Mutating a nanobody against a Dictyostelia riboflavin kinase

This site posed a problem of mixed chemistry. A glycine-rich stretch with exposed backbone, a patch of hydrophobic side chains and charges of both signs lay close together, so a binder had to cover nonpolar surface while accommodating the polar groups beside it. The target was riboflavin kinase from Dictyostelia, and the binder was a nanobody. All structures and effects on binding described here came from calculation, and none was measured.

Target sequence: MEIERGSFTPIEKLPLYFKGSVITGFGRGSKQLGIPTANLPVEELEEELKDIPIGVYYGWANVEGLENDNVYPMAMSIGWNPFYKNTKKTIEIHLIHHFERDFYGAELRAIGLGFIRPMCDFKTLEELVKAINDDIEYGKKCLEKPEFKKIKQDPFFINKQ

Starting nanobody: EVQLLESGGGLVQPGGSLRLSCAASGRLSLIILMAWFRQAPGKERELVSEINFKGSTNYADSVKGRFTISRDNSKNTLYLQMNSLKPEDTAVYYCNAEVFQGDLFHDYWGQGTLVTVSS

Folding the sequences together gives this model.
């Protein structure tokens, strides 16, 4: 499967700033694939996601209270939640960093910076893992641009408590 | 959309056995992980056992050696064989599946089946 990345119209609503508590009990299977994901409550993010197209994005994120609030690259999927009959969007975030422990219930802060690709269907787990790893490599390269690299130090990531 | 339907719960005496079943149906995409959870009255839901896409299993310490998780891929059915049941095992048991669909990981839950272990 060949997937095109980075040849799409720029998203005017970026950068997207958001935060939320990581939902407990989610992402156990994605963790076993080596791509652990964090899910955020959709009700608290409805306004932030309103005009953001569904797809795969890159940016920066941290987790409050873990590793001195260090900021890491992230890949983010924004899609429709079938539980709500596709009337509400949801976010899944993969921090491109290995944490020693789960962070359910912890506050995650993220800045979405660019669009990688539209949603795709995969026939096999091998295709899925390859596609996500390729998304990660594409996003990491984009984040080396000076205008994005400086955002790693954005005050949004500073926890005052 | 995936639907999960549990069956096999009931009343059993301590030391007895039960076998729970969970039938998966609907739009079956890439199933990453299937699991049994349980929730006793007044307690939080806890993981009992899980089985991943490669057949590797994991068990809560409280059930190791007594419970066995298994899966029949031809029937899309998850099982939990529960032996040497104790009153502490009394709970509603829930089937859970994590599925990849539309570039998202989705959790699906069944409605639960009650297991009561009592004299």
């Amino acid at each position: 499967m060949e997937i095109e990345r980075g040849s799409f119209t720029p998203i005017e609503k970026l950068p997207l700033y958001f935060k939320g508590s990581v939902i407990t009990g989610f992402g156990r299977g994605s963790k076993q694939l080596g791509i652990p994901t964090a899910n955020l409550p959709v009700e608290e993010l409805e306004e932030e996601l309103k005009d953001i197209p569904i797809g795969v994005y890159y940016g920066w994120a941290n987790v409050e209270g873990l590793e001195n609030d260090n900021v890491y690259p992230m890949a983010m999927s924004i899609g429709w939640n079938p539980f709500y009959k596709n009337t509400k969007k949801t976010i899944e975030i993969h921090l491109i960093h290995h944490f020693e422990r789960d962070f359910y219930g912890a506050e995650l802060r993220a800045i979405g910076l660019g669009f990688i690709r539209p949603m795709c269907d995969f026939k096999t787990l091998e295709e899925l893992v390859k596609a996500i790893n390729d998304d990660i490599e594409y996003g990491k390269k984009c984040l080396e641009k000076p205008e994005f690299k400086k955002i790693k130090q954005d005050p949004f990531f500073i926890n005052k408590q | 959309e995936v639907q999960l339907l549990e069956s096999g719960g009931g009343l059993v005496q301590p030391g007895g056995s039960l076998r729970l079943s969970c039938a998966a149906s609907g739009r079956l995409s890439l199933i990453i992980l299937m699991a049994w959870f349980r929730q006793a009255p007044g307690k939080e839901r806890e993981l009992v056992s899980e089985i991943n896409f490669k057949g590797s299993t994991n068990y809560a310490d409280s059930v190791k050696g007594r419970f066995t998780i298994s899966r029949d891929n031809s029937k899309n059915t998850l099982y939990l064989q529960m032996n040497s049941l104790k009153p502490e095992d009394t709970a509603v048991y829930y089937c859970n599946a994590e599925v990849f669909q539309g570039d998202l990981f989705h959790d699906y839950w069944g409605q639960g089946t009650l297991v009561t272990v009592s004299s």

Residues are numbered sequentially along each chain, with no antibody numbering scheme. Target residues are always labelled as such, and all others belong to the nanobody. In the starting model, CDR1 and CDR2 lay against the target helices carrying R28 to L33 and L125 to L128, while CDR3 reached the target strands carrying S77, E92 and R117. Each mutant was compared with the baseline, the best design up to that point.

I32V, in CDR1, was predicted to be neutral. Isoleucine had touched target G29, L33 and L125, and the shorter valine reached only G29 and L33. The extra carbon apparently contributed little, and the baseline kept isoleucine.

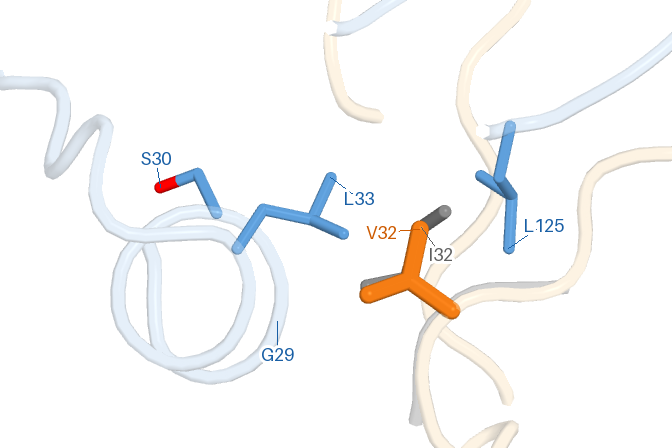
I32V near target G29, L33 and L125, with the old side chain in gray, the new one in orange and target residues in blue. Only one of the repeated predictions is pictured each time, with dashes for its possible hydrogen bonds; the description keeps to bonds found in a majority of the models.

D103I, in CDR3, was expected to reduce affinity. Aspartate had formed a salt bridge with target R117 and hydrogen bonds to target S77 and the backbone of target C120. Isoleucine lay against target S77, G79, T90 and M119, but this nonpolar contact seemed a poor exchange for those polar bonds.

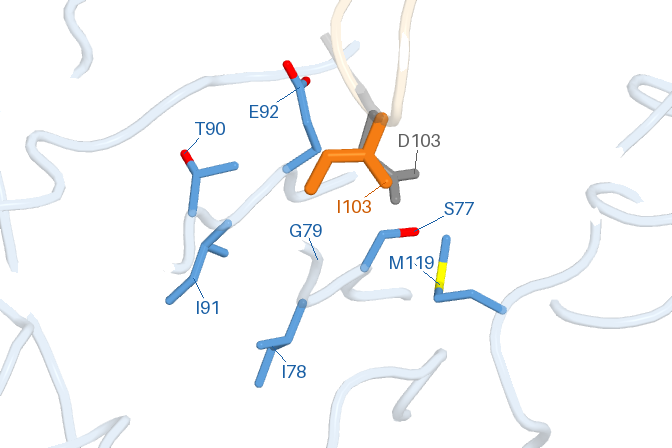
D103I near target S77, G79, T90 and M119, with the old binder laid onto the new pose.

Predicted affinity was much lower for the CDR3 mutant N96S+F100D. N96 had hydrogen-bonded to target R28, and F100 had rested on target F122 and L128. The mutant could not be placed reliably, so its contacts were unknown. A carboxylate facing hydrophobic residues was a plausible cause, though the mutations were not separated.

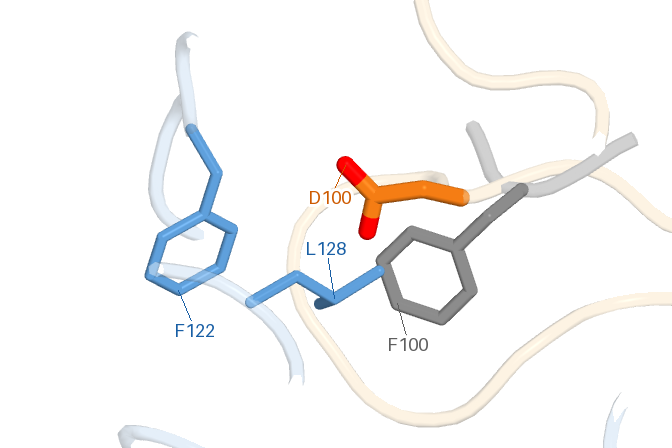
F100D with target F122 and L128.

L30F+I32N, in CDR1, was predicted to be deleterious. Leucine had fitted against target F122, T124, L125 and L128, of which phenylalanine retained only L125. Asparagine traded the nonpolar contacts of I32 for a hydrogen bond to the backbone of target G29. Either loss of hydrophobic fit could have been responsible.

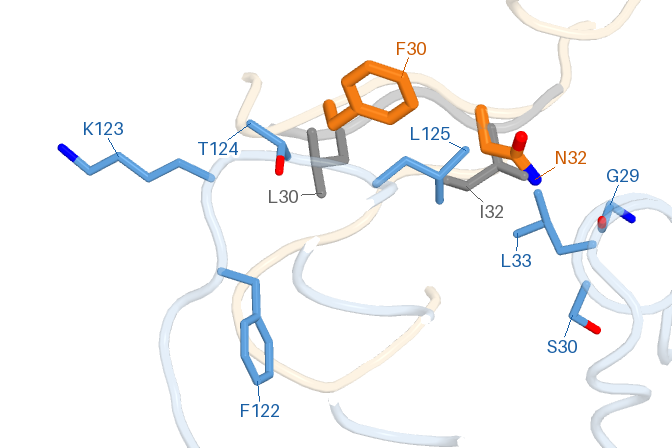
L30F and I32N near target G29, L33, F122 and L125.

F105L, in CDR3, was predicted to be beneficial and became the baseline. The ring had contacted target S30, L33, T37 and E92. Leucine met target F26 instead and kept the backbone hydrogen bond to target E92. Meanwhile I32 and F100 gained contact with target S30, suggesting that a smaller side chain let its neighbours settle differently.

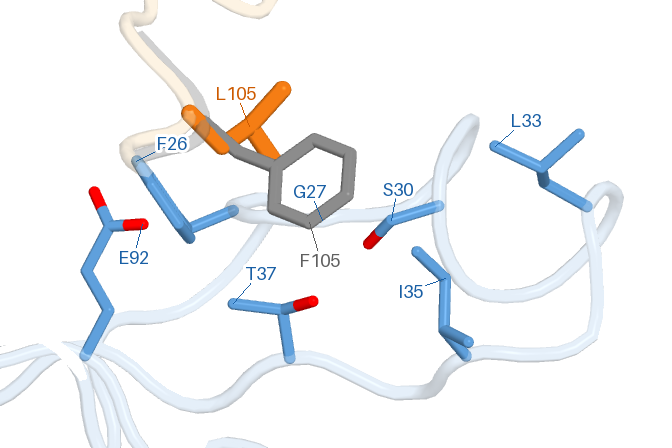
F105L among target F26, S30, L33, T37 and E92.

The CDR3 pair G102L+L104D was expected to reduce affinity sharply. G102 had only grazed the target, and leucine there touched target D121. L104 had covered target S77, G79, T90, E92 and M119, whereas aspartate lost that fit and put its negative charge beside target E92. Repulsion was a likely cost, although G102L may have contributed.

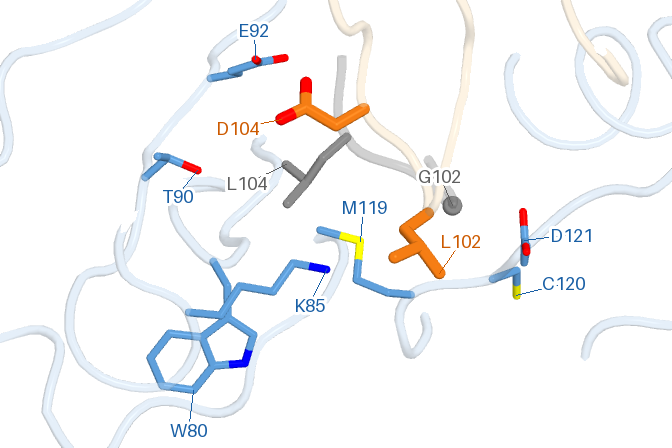
G102L and L104D near target T90, E92, M119 and D121.

With F100Y, predicted affinity was essentially unchanged. Tyrosine kept the ring's contacts with target S30 and L128 but lost target I35. The added hydroxyl seemed tolerated without being useful, and phenylalanine stayed.

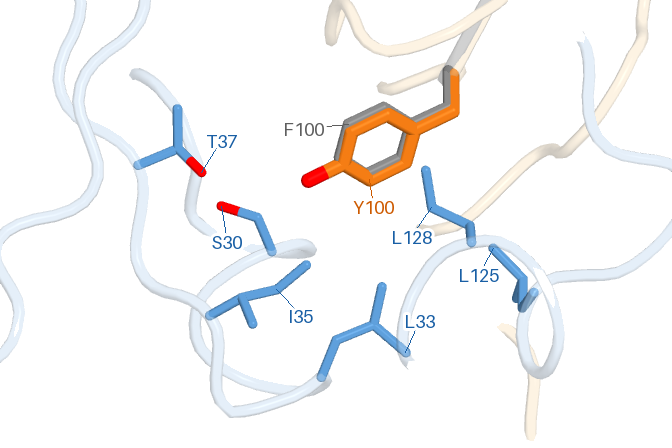
F100Y beside target S30, I35 and L128.

H106F, in CDR3, was predicted to be neutral and was not retained. Histidine had touched target P82, and phenylalanine spread onto target N81, F83 and T90 as well. Broader contact did not by itself make a better design.

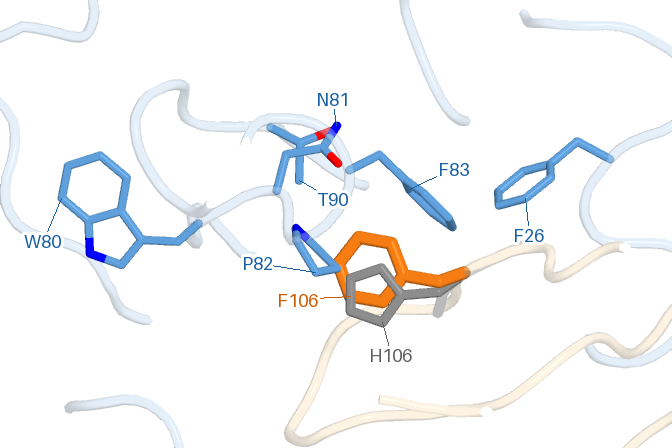
H106F beside target N81, P82, F83 and T90.

For E98Q+L105W, in CDR3, predicted affinity was lower. E98 had formed a salt bridge with target R28 and hydrogen bonds to the target backbone from G27 to G29; of these bonds, glutamine kept only that to G29. Tryptophan left target F26 for roughly the site phenylalanine had occupied, adding a hydrogen bond to target T37. Lost charge, restored bulk or both may have outweighed that bond.

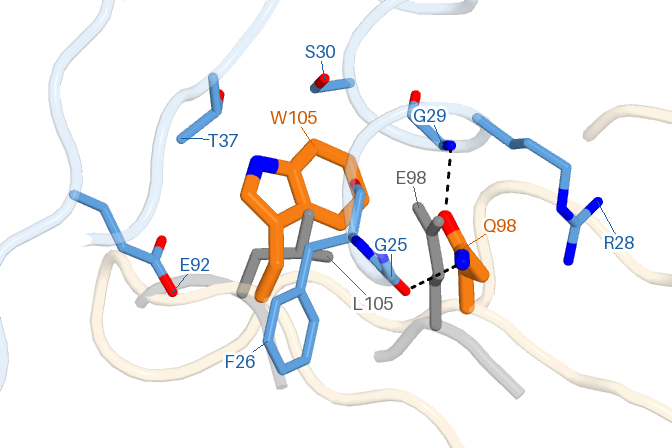
E98Q and L105W near target F26, R28, G29 and T37.

L30E+D107I was predicted to be deleterious. Glutamate made no lasting contact with the target patch of F122, L125 and L128 that leucine had covered. At position 107 in CDR3, isoleucine touched target F26 just as aspartate had. The contacts therefore pointed toward L30E, without isolating it.

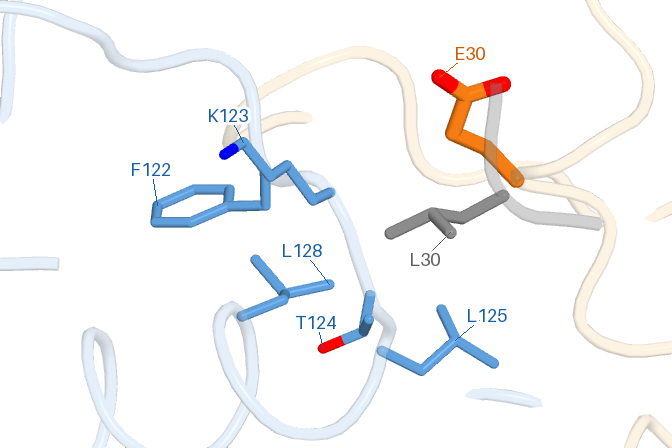
L30E with target F122, T124, L125 and L128.

L104Y was expected to cause a large loss of affinity. Leucine had sat against the target strands at S77, G79, T90 and E92, while the tyrosine mutant yielded no trustworthy model of the complex. The space may have been too tight for a long, rigid ring.

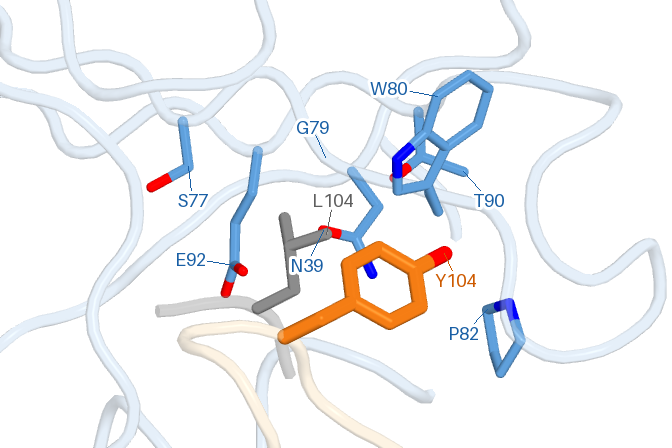
L104Y with target S77, G79, T90 and E92.

Predicted affinity fell with R27A+E98Q. Position 27, in CDR1, made no persistent target contact as either arginine or alanine. Glutamine hydrogen-bonded to the backbone of target G25 and G29 but again lacked the salt bridge to target R28. This suggested that an amide could not fully replace the carboxylate, though an indirect effect of R27A remained possible.

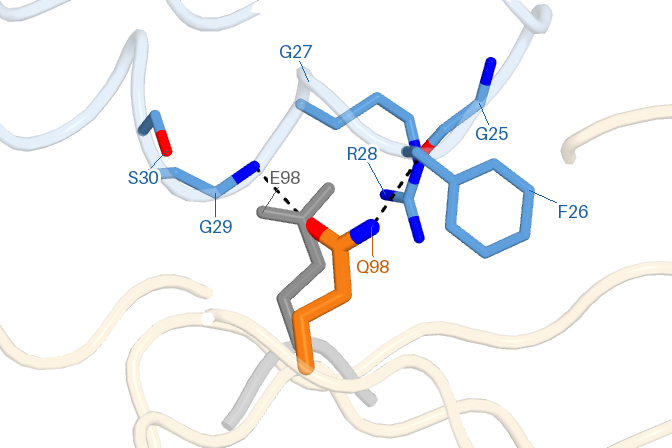
E98Q beside target G25, G27, R28 and G29.

F53D+D103V was predicted to be strongly deleterious. In CDR2, F53 had rested on target Q32, L33 and L125, and aspartate merely brushed L125. Valine at 103 stayed against target M119 and F122 but lost the bonds to target S77, R117 and C120. Both mutations reversed the polarity of their position, and both may have been costly.

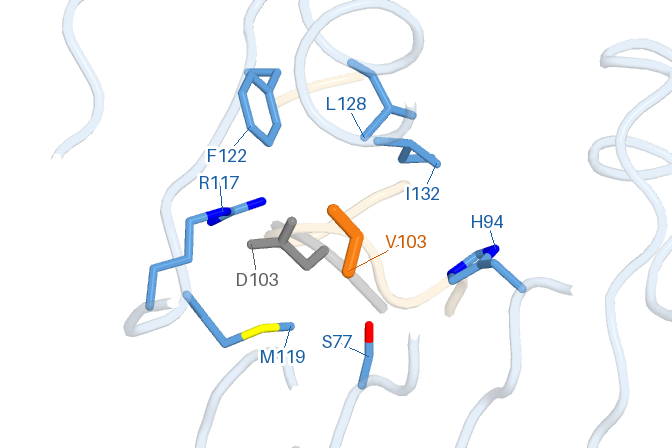
D103V near target S77, R117, M119 and F122.

N96L+L104I left predicted affinity about the same and was not adopted. Isoleucine reproduced the contacts of L104, consistent with a site suited to an aliphatic side chain of that size. Leucine at 96 gave up the hydrogen bond to target R28. That bond thus seemed dispensable, making F100D the likelier cause of the predicted loss in N96S+F100D.

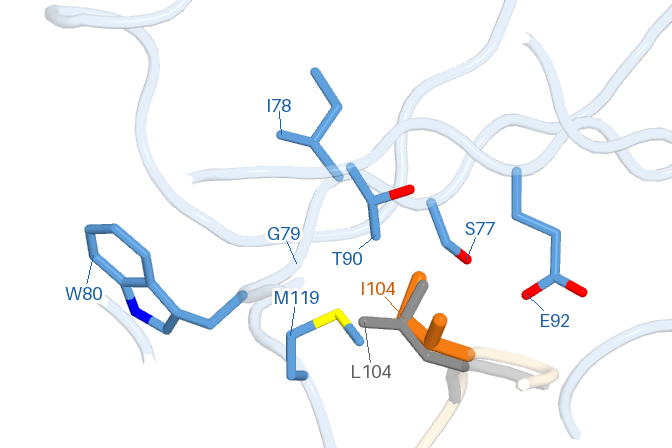
L104I against target S77, G79, T90, E92 and M119.

E98P was expected to reduce affinity. Proline touched target G29 but could supply neither the salt bridge to target R28 nor the hydrogen bonds to the neighbouring backbone. As a lone mutation, it showed that this position mattered in the model, although proline may also have strained the loop.

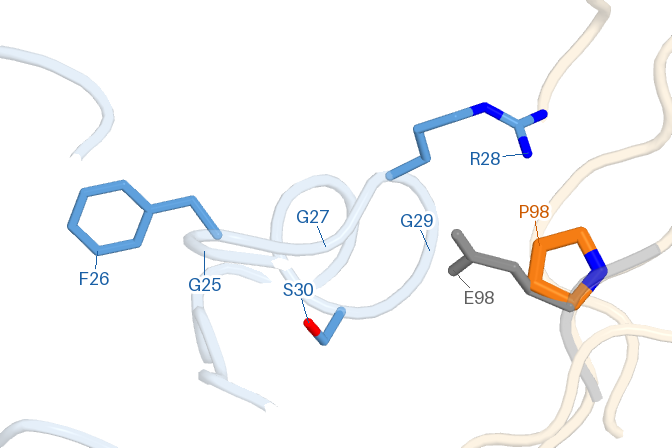
E98P beside target G27, R28 and G29.

Predicted affinity was lower for F100L+G102R. Leucine retained target L128 but lost the ring's contacts with target S30 and I35. Arginine, like glycine, only skimmed the target, forming no salt bridge with nearby target D121. Reduced coverage at 100 or the loss of a flexible glycine could have explained the result.

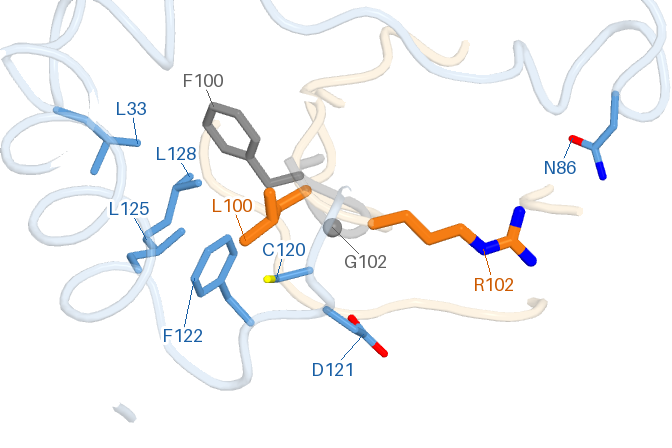
F100L and G102R near target C120, D121, F122 and L128.

E50Q+E98S was predicted to be deleterious. E50, in CDR2, had formed a salt bridge with target R28 and a hydrogen bond with target Q32, whereas glutamine only hydrogen-bonded to R28. Serine at 98 scarcely reached target R28 and G29. Removing both acids from around the arginine was the probable cost.

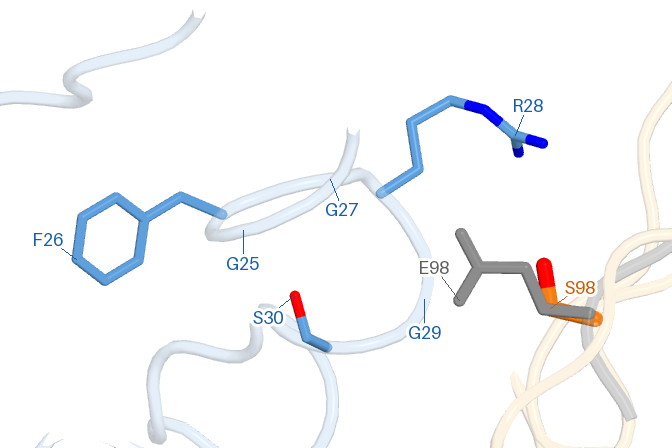
E98S beside target G27, R28 and G29.

I32V+D107E was expected to enhance affinity and became the baseline. Valine touched target G29 and L33, where isoleucine had touched target G29, S30 and L125. Glutamate kept the contact of D107 with target F26 and, being a methylene longer, formed a salt bridge with target R28. Since I32V alone had been predicted neutral on the earlier baseline, D107E was the likelier source of the gain, though it was never tested alone.

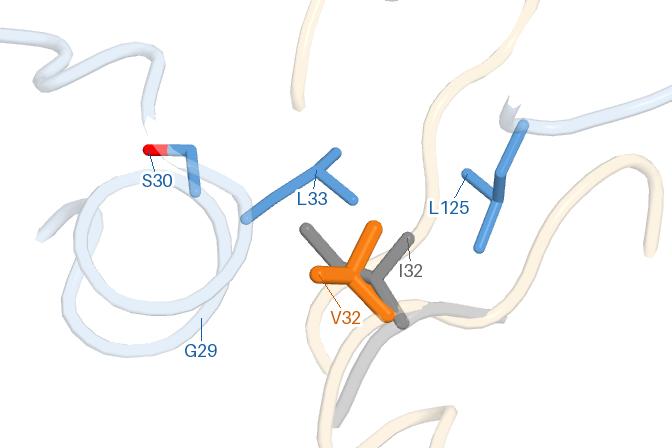
I32V near target G29, S30, L33 and L125.

The best design overall carried I32V+F105L+D107E. Its interface was modelled with confidence, and its predicted affinity was much higher than that of the starting nanobody.

Final nanobody: EVQLLESGGGLVQPGGSLRLSCAASGRLSLIVLMAWFRQAPGKERELVSEINFKGSTNYADSVKGRFTISRDNSKNTLYLQMNSLKPEDTAVYYCNAEVFQGDLLHEYWGQGTLVTVSS

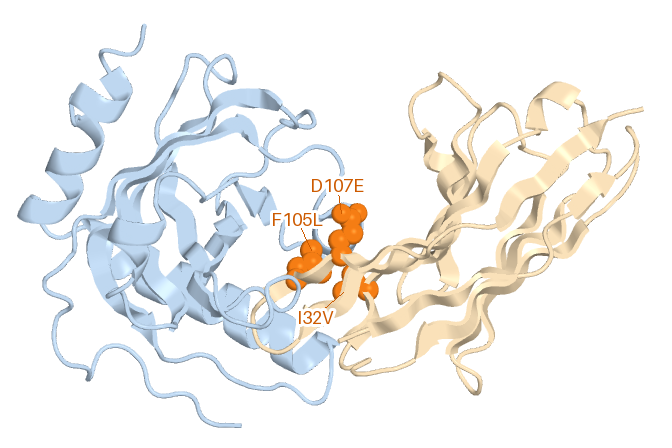
The final complex, with the target in pale blue, the nanobody in pale orange and the side chains changed from the start as orange spheres.

The predictions favored acidic side chains around target R28. In the final model, E50 and E107 formed the salt bridges to it, while E98 hydrogen-bonded to the target backbone from G27 to G29. Every mutant that replaced E98 had lower predicted affinity. Aspartate was also favored over nonpolar residues at 103, where it paired with target R117 and the backbone of target C120.

Elsewhere the predictions favored hydrophobic side chains of the proper size: leucine at 30 and phenylalanine at 53 around target L125, valine or isoleucine at 32, and an aromatic ring at 100 against target L128. Leucine or isoleucine suited position 104 on the target strands, and leucine suited 105 beside target F26. Positions 96 and 106 appeared more forgiving, whereas both mutants replacing G102 fared worse, though each carried another mutation. The changes to avoid, by these predictions, were large rings at 104 or 105, loss of the acids at 98 or 103, and new acids facing the hydrophobic patch or target E92.